Designing a minibinder against a Legionellaceae response regulatory protein

The target is a response regulatory domain-containing protein from Legionellaceae.

Target sequence: MRVLIIEDNAFNAFCLSRQLESVIAAVAIDVVSNSQDALSFIGTHVPDLVIIDGELNLIDEFSTHGPQLAAVILQKYPHLPLITWSDSEFMRGAFAKVLIQYNRLVNEYNTWTKTVSPECIQKTCAYYFDESVDEKQAFSHITRSKRQASYHL

Starting binder: MKVTKEALGDTLNVDMDLLEEDPEADPGIRNVPMKFMYSDKTEEGAIVEFETYAKADGDEIDIFKGLSSNVDLDESMLGSTKAMIRLVLAENN

Modelled complex:
Amino acid sequence: MRVLIIEDNAFNAFCLSRQLESVIAAVAIDVVSNSQDALSFIGTHVPDLVIIDGELNLIDEFSTHGPQLAAVILQKYPHLPLITWSDSEFMRGAFAKVLIQYNRLVNEYNTWTKTVSPECIQKTCAYYFDESVDEKQAFSHITRSKRQASYHL
Amino acid sequence: MKVTKEALGDTLNVDMDLLEEDPEADPGIRNVPMKFMYSDKTEEGAIVEFETYAKADGDEIDIFKGLSSNVDLDESMLGSTKAMIRLVLAENN
Repeated sequence: MRVLIIEDNAFNAFCLSRQLESVIAAVAIDVVSNSQDALSFIGTHVPDLVIIDGELNLIDEFSTHGPQLAAVILQKYPHLPLITWSDSEFMRGAFAKVLIQYNRLVNEYNTWTKTVSPECIQKTCAYYFDESVDEKQAFSHITRSKRQASYHL
Repeated sequence: MKVTKEALGDTLNVDMDLLEEDPEADPGIRNVPMKFMYSDKTEEGAIVEFETYAKADGDEIDIFKGLSSNVDLDESMLGSTKAMIRLVLAENN
């Protein structure tokens, strides 16, 4: 599974990557720090999942905030799973409005806090990918994903 | 614990160490002194170093001040720091 993280803080990008790797076996992670690089990356390497920091500081000529970038991505890639990652309730609400505009449900699987639990990460993976992936990928909780993979062998 | 991350592309390497516990910590409080050191390949000599102490009283994690040599710890990093402390505690149980 390939994940694109859109995050302008290197420490935050590292921390999210470690959280994903602790739950998702064989995850490939790419990080971009602005909207222009994000759109360019997706256009050449469509990821399986996009995670956007809700508090991006974008200083380019387009001045794109996280919710605006999400709208652009969903307009071009209406089926691409997209997660907001923010401790700001206001920002999570702004992303939720974008998700609703593009006919997406708003739920715990796509509106994470920065302290998102391993269980929530596993449930998110099961929500988006359980029907498209067999026992070769880890789905569910860290322990449940490994136990379920072993259980179904 | 030492953590090196190369899958973030060519721009970031991070080492994370669990430092010795403070022997003067209050009973029932687990100190988790952690040091993060990273270099951004695009920034010459950039090293982020901070120490943080977490009080693990039941399921609650409180973050005490970290020290940085090159970068101030900003508020957007607090949630990520808590998540990393939780991960280190889980791996050392």

All structures and outcomes here are computed predictions, and none has been tested experimentally.

The first variant, G79A with A83S, was predicted to bind about as well as the starting design. On the binder's helix, A79 leaned on target K114, which glycine had only grazed, and S83 kept alanine's contact with target Q19. The pose shifted, but the starting design remained the running best.

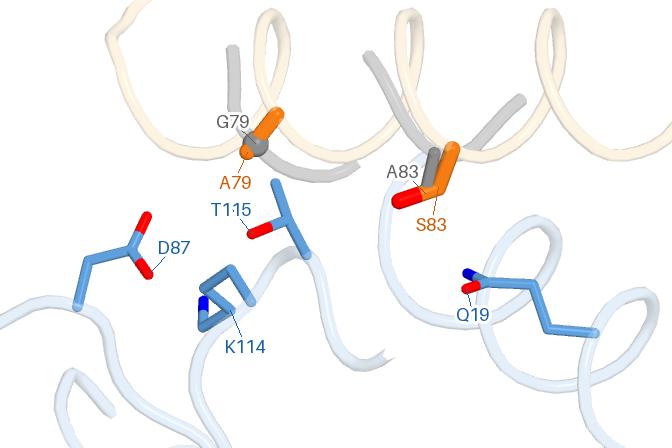
G79A and A83S near target Q19, D87, K114 and T115, with old side chains gray, new ones orange and target residues blue. The close-ups each come from a single predicted structure, whose polar contacts are dashed; the description keeps to bonds found in a majority of the models.

The A7S, G79S and S80Q variant was thought to leave the binder far less able to bind, with no reliable placement on the target. Binder S80 had nestled against target F11, N12 and C15, hydrogen bonding to N12. Glutamine may be too long there, though it was not tried alone.

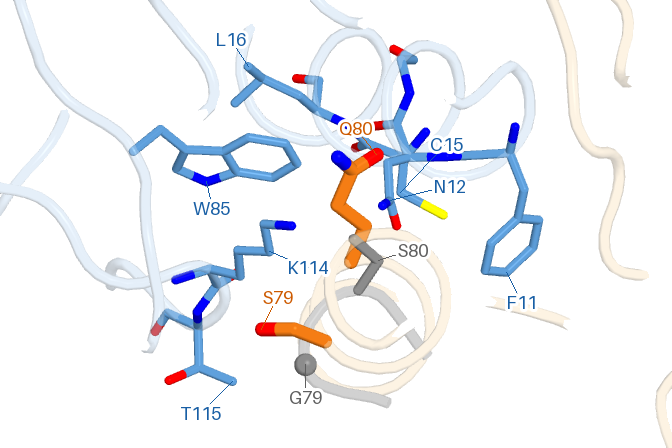
G79S and S80Q, overlaid on the earlier pose, near target F11, N12, C15 and K114.

K5L, E6K and D10N made the predicted hold much tighter and became the running best. Binder position 5, on the first strand, traded a salt bridge with target E21 for leucine contacts with target F14 and R18. In the shifted pose, binder N10 and A7 also reached F14, while K6 only skimmed the surface. Covering that aromatic ring plausibly outweighed the lost charge pair.

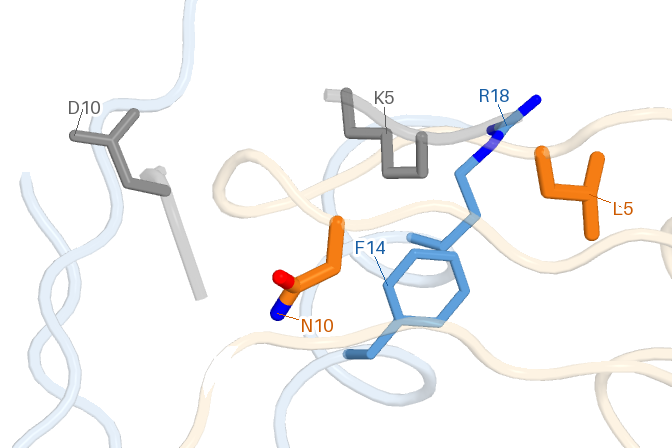
K5L and D10N beside target F14 and R18.

Against the running best, P33L with Y38M was predicted to bind more strongly, and both were kept. On the third strand, binder Y38 had touched target A10, whereas the flexible methionine reached A10, F11 and F14, displacing binder F36. L33 made no lasting contact, though removing a proline may have helped the strand.

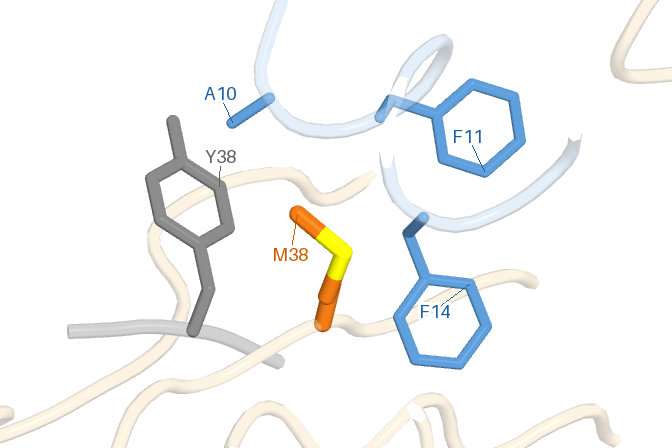
Y38M beside target A10, F11 and F14.

The R30Y, G45D and K65E variant was thought to leave the binder less able to bind, and was dropped. None of these positions touched the target steadily, before or after. The pose shifted and binder A7 lost target F14, but the contacts don't reveal why.

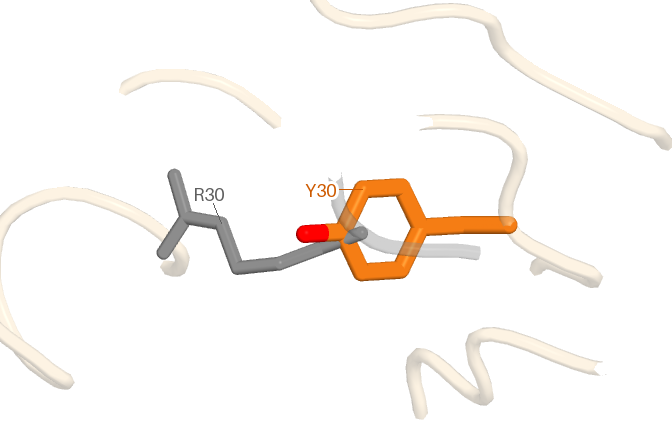
R30Y, with no target residue close enough to draw.

S80W with M84R left the modelled hold far looser, and the binder found no dependable pose. Tryptophan probably overfilled serine's niche by target N12, while arginine put a positive charge where methionine had lain against target C15 and the positive R18. Either could have been responsible.

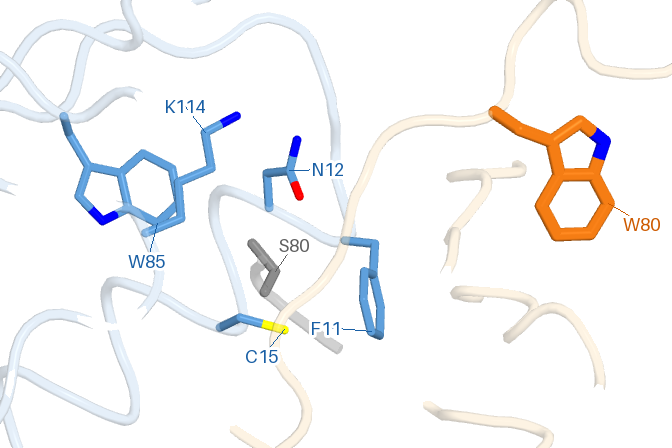
S80W, overlaid on the earlier pose, near target F11, N12 and C15.

L8M, S76P and M77W were predicted to bind more weakly than the running best. In the binder's loop, M8 kept target S17, I29 and V31 but lost A13. On the helix, W77 matched methionine's contacts, while proline, which has no backbone NH, gave up S76's backbone hydrogen bonds to target N12 and K114.

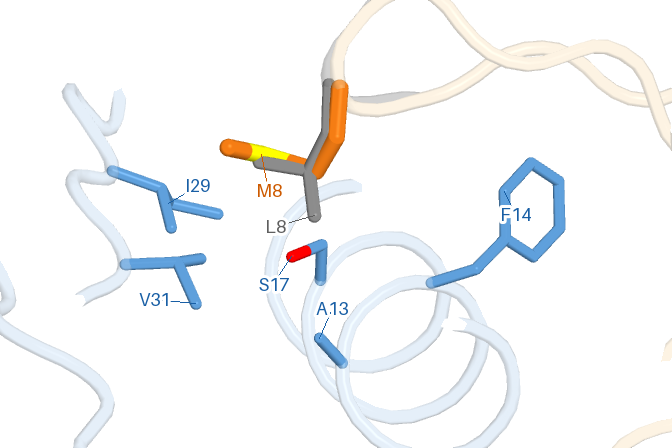
L8M among target A13, F14, S17, I29 and V31.

The L12N and F50Y variant was expected to be less able to bind. Binder L12, on the second strand, had rested against target F11 and F14, and asparagine held neither. Y50 still met F11, so the loss of nonpolar cover at position 12 seems the likelier cause.

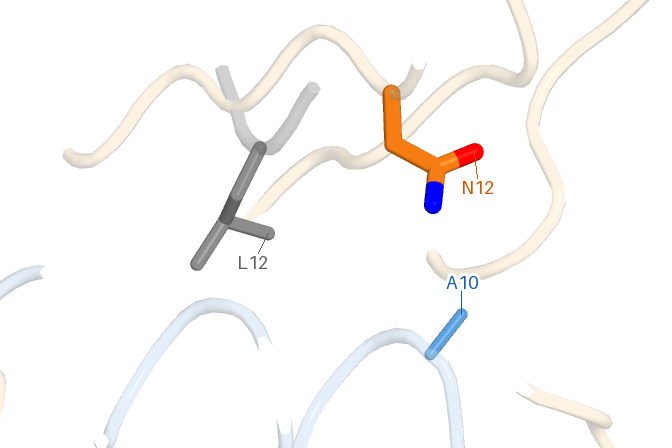
L12N near target A10.

Y53F, K65E and G66I tightened the predicted hold and were carried forward. All lay on strands without steady target contact, old or new. Elsewhere, binder S76 rearranged its hydrogen bonds to target N12 and K114. Isoleucine suits a strand better than glycine does, so the benefit may have come through the fold.

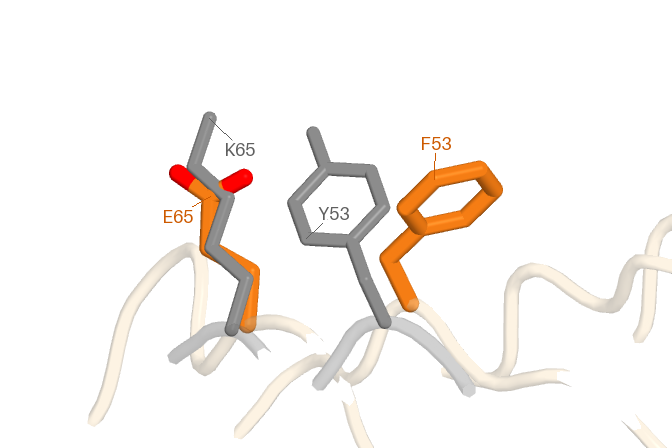
Y53F and K65E, with no target residue close enough to draw.

Compared with the running best, D17E with T52I gave far weaker predicted binding. Neither strand position engaged the target in either form, yet the pose moved, pulling binder L5 off target R18 and binder A7 off both F14 and R18. The contacts leave that movement unexplained.

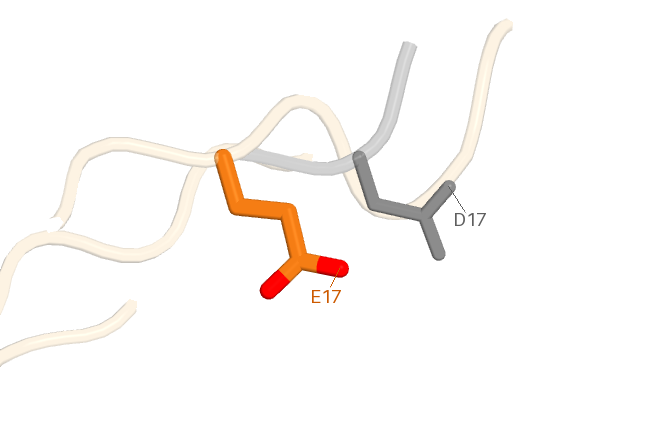
D17E, with no target residue close enough to draw.

The R30Y and G45D variant was thought to leave the binder better able to bind, and became the running best. Both positions still lacked steady contacts, but binder F36 returned to target A10, F11 and F14 as binder M38 withdrew from the two rings. This pair had fared worse alongside K65E earlier, so the arrival of F53 and I66 apparently changed its effect.

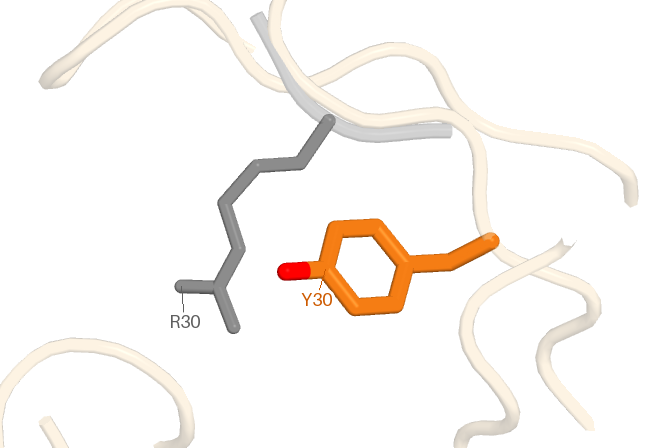
R30Y, with no target residue near enough to show.

K6W, M77N and E91Q loosened the modelled hold greatly. Binder positions 6 and 91 lost their faint contacts, both of which had included target R18. N77 still touched target F11, though a polar amide is probably a poorer partner for that ring than methionine. Binder L5 also lost R18, and binder N10 lost target F14.

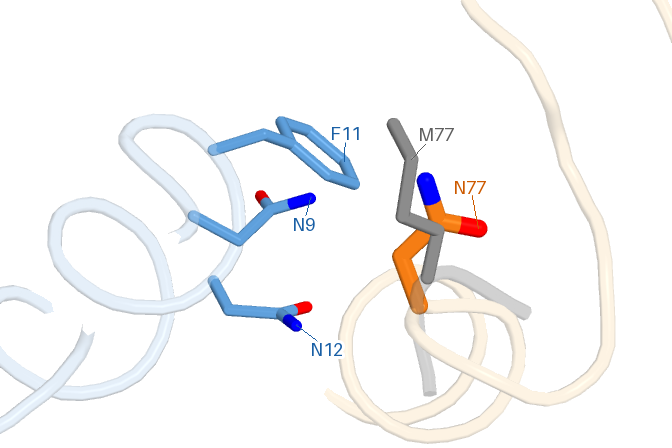
M77N beside target N9, F11 and N12.

K6E, L12F and R86K were predicted to bind far more weakly than the running best. Binder R86 had hydrogen bonded to the backbone of target T115 and V116, whereas lysine, lacking arginine's broad set of donors, merely brushed T115. Binder F12 swapped target F11 for A10, E6 made no steady contact, and the shifted pose took binder L5 and A7 off target F14.

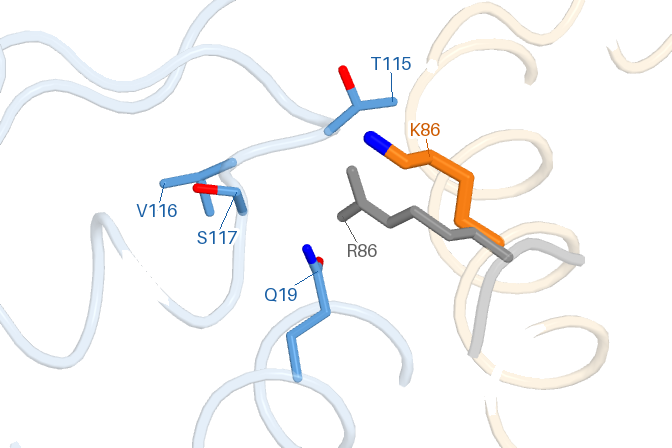
R86K near target Q19, T115, V116 and S117.

The L8N and G79S variant was expected to be about as able to bind, so the running best stood. Binder N8 exchanged leucine's nonpolar contacts for a hydrogen bond to target S17, and binder S79 formed one to target D87. These may have offset the lost packing. Serine's fit here also points suspicion toward S80Q or A7S in the second variant.

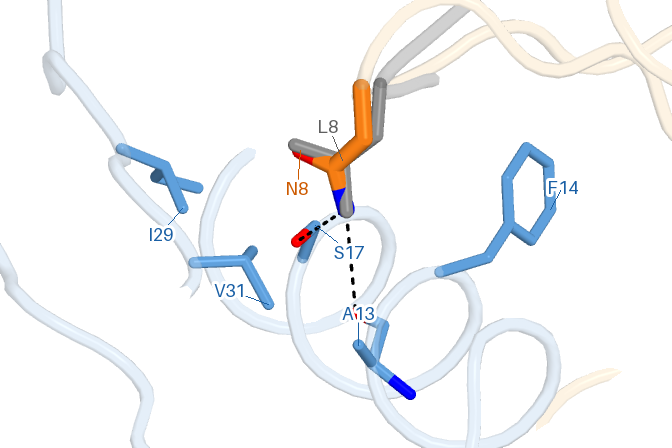
L8N near target A13, F14, S17, I29 and V31.

L12V, E75S and S76Y left the predicted hold roughly as it was, and were not kept. Binder V12, smaller but still nonpolar, retained target F11 and F14. Binder Y76 stayed against target E55 and bonded to N12 through the backbone, though the bond to K114 went. S75 gave up only a glancing contact with target D87.

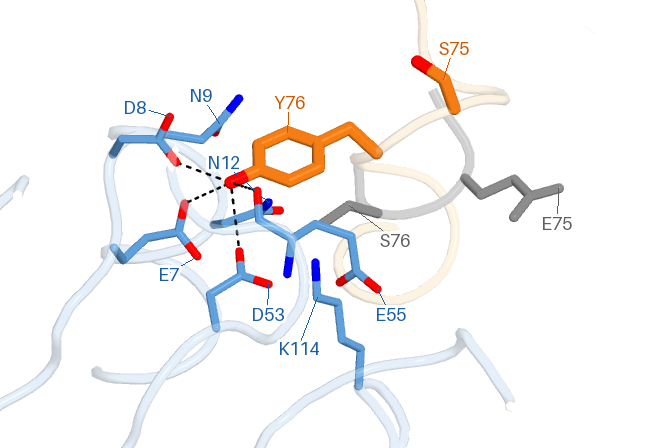
E75S and S76Y near target N9, N12, E55 and K114.

Next to the running best, L5E, F36Q and A83S were predicted to bind far more weakly, with no trustworthy pose. Binder L5 and F36 had both covered target F14, and F36 also covered A10 and F11. Since A83S had been tolerated in the first variant, making those two hydrophobic residues polar was the more likely problem.

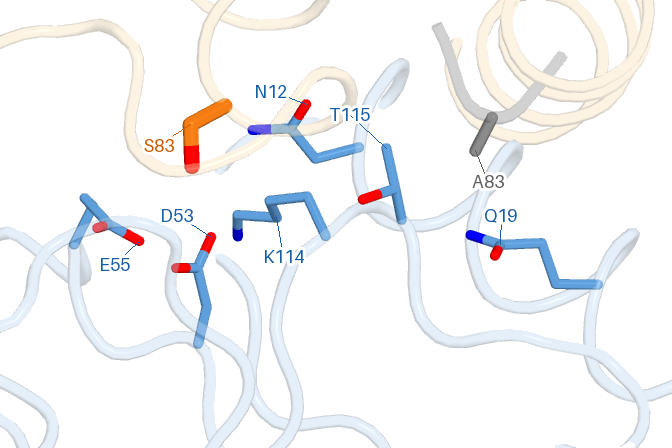
A83S, overlaid on the earlier pose, near target Q19, K114 and T115.

The L12V, M34K and L87Y variant was thought to leave the binder far less able to bind, and no convincing complex emerged. Valine had already been tolerated at position 12. That suggests trouble from the charge at binder position 34, which had grazed target F11, or from tyrosine's bulk where binder L87 had met target R18.

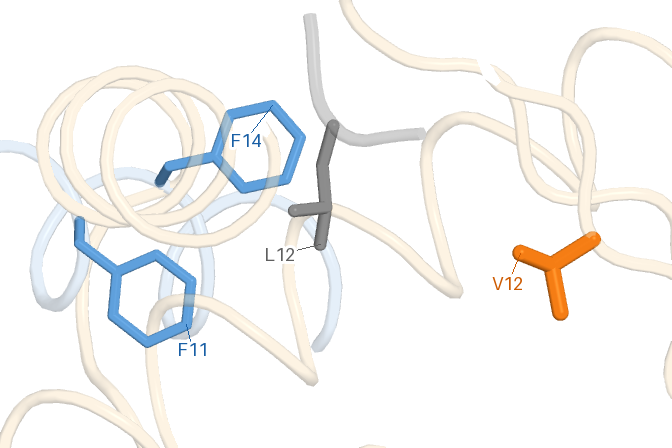
L12V, overlaid on the earlier pose, beside target F11 and F14.

The best design overall carried K5L, E6K, D10N, R30Y, P33L, Y38M, G45D, Y53F, K65E and G66I. It was predicted to bind far better than the starting design, with a confidently modelled interface.

Final binder: MKVTLKALGNTLNVDMDLLEEDPEADPGIYNVLMKFMMSDKTEEDAIVEFETFAKADGDEIDIFEILSSNVDLDESMLGSTKAMIRLVLAENN

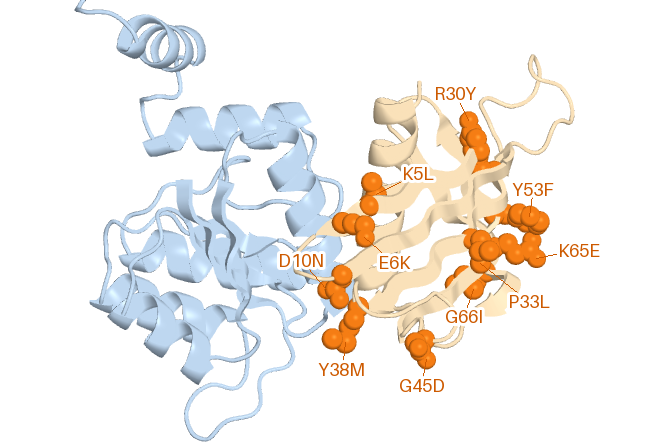
The final complex, with the target pale blue, the binder pale orange and side chains that differ from the start as orange spheres.

For this target, the predictions favor nonpolar cover over the helix bearing F11 and F14. Binder L5, A7, L12, F36, F50 and M77 supply it, with neutral N10 alongside, while binder M84 and L87 lie against target R18. Position 12 appears to accept leucine or valine, and position 8 either packing or a hydrogen bond.

Along the binder's helix, they favor a small serine at 80 for target N12, hydrogen bonding from 76 to the same residue, and arginine at 86 for the backbone of target T115 and V116. They argue against bulk at 80, proline at 76, and polar or charged replacements at 5, 12, 36, 77 and 84, although each was tried only in combination. Positions away from the interface also moved the predictions in both directions, so mutations there are best judged on the design that will carry them.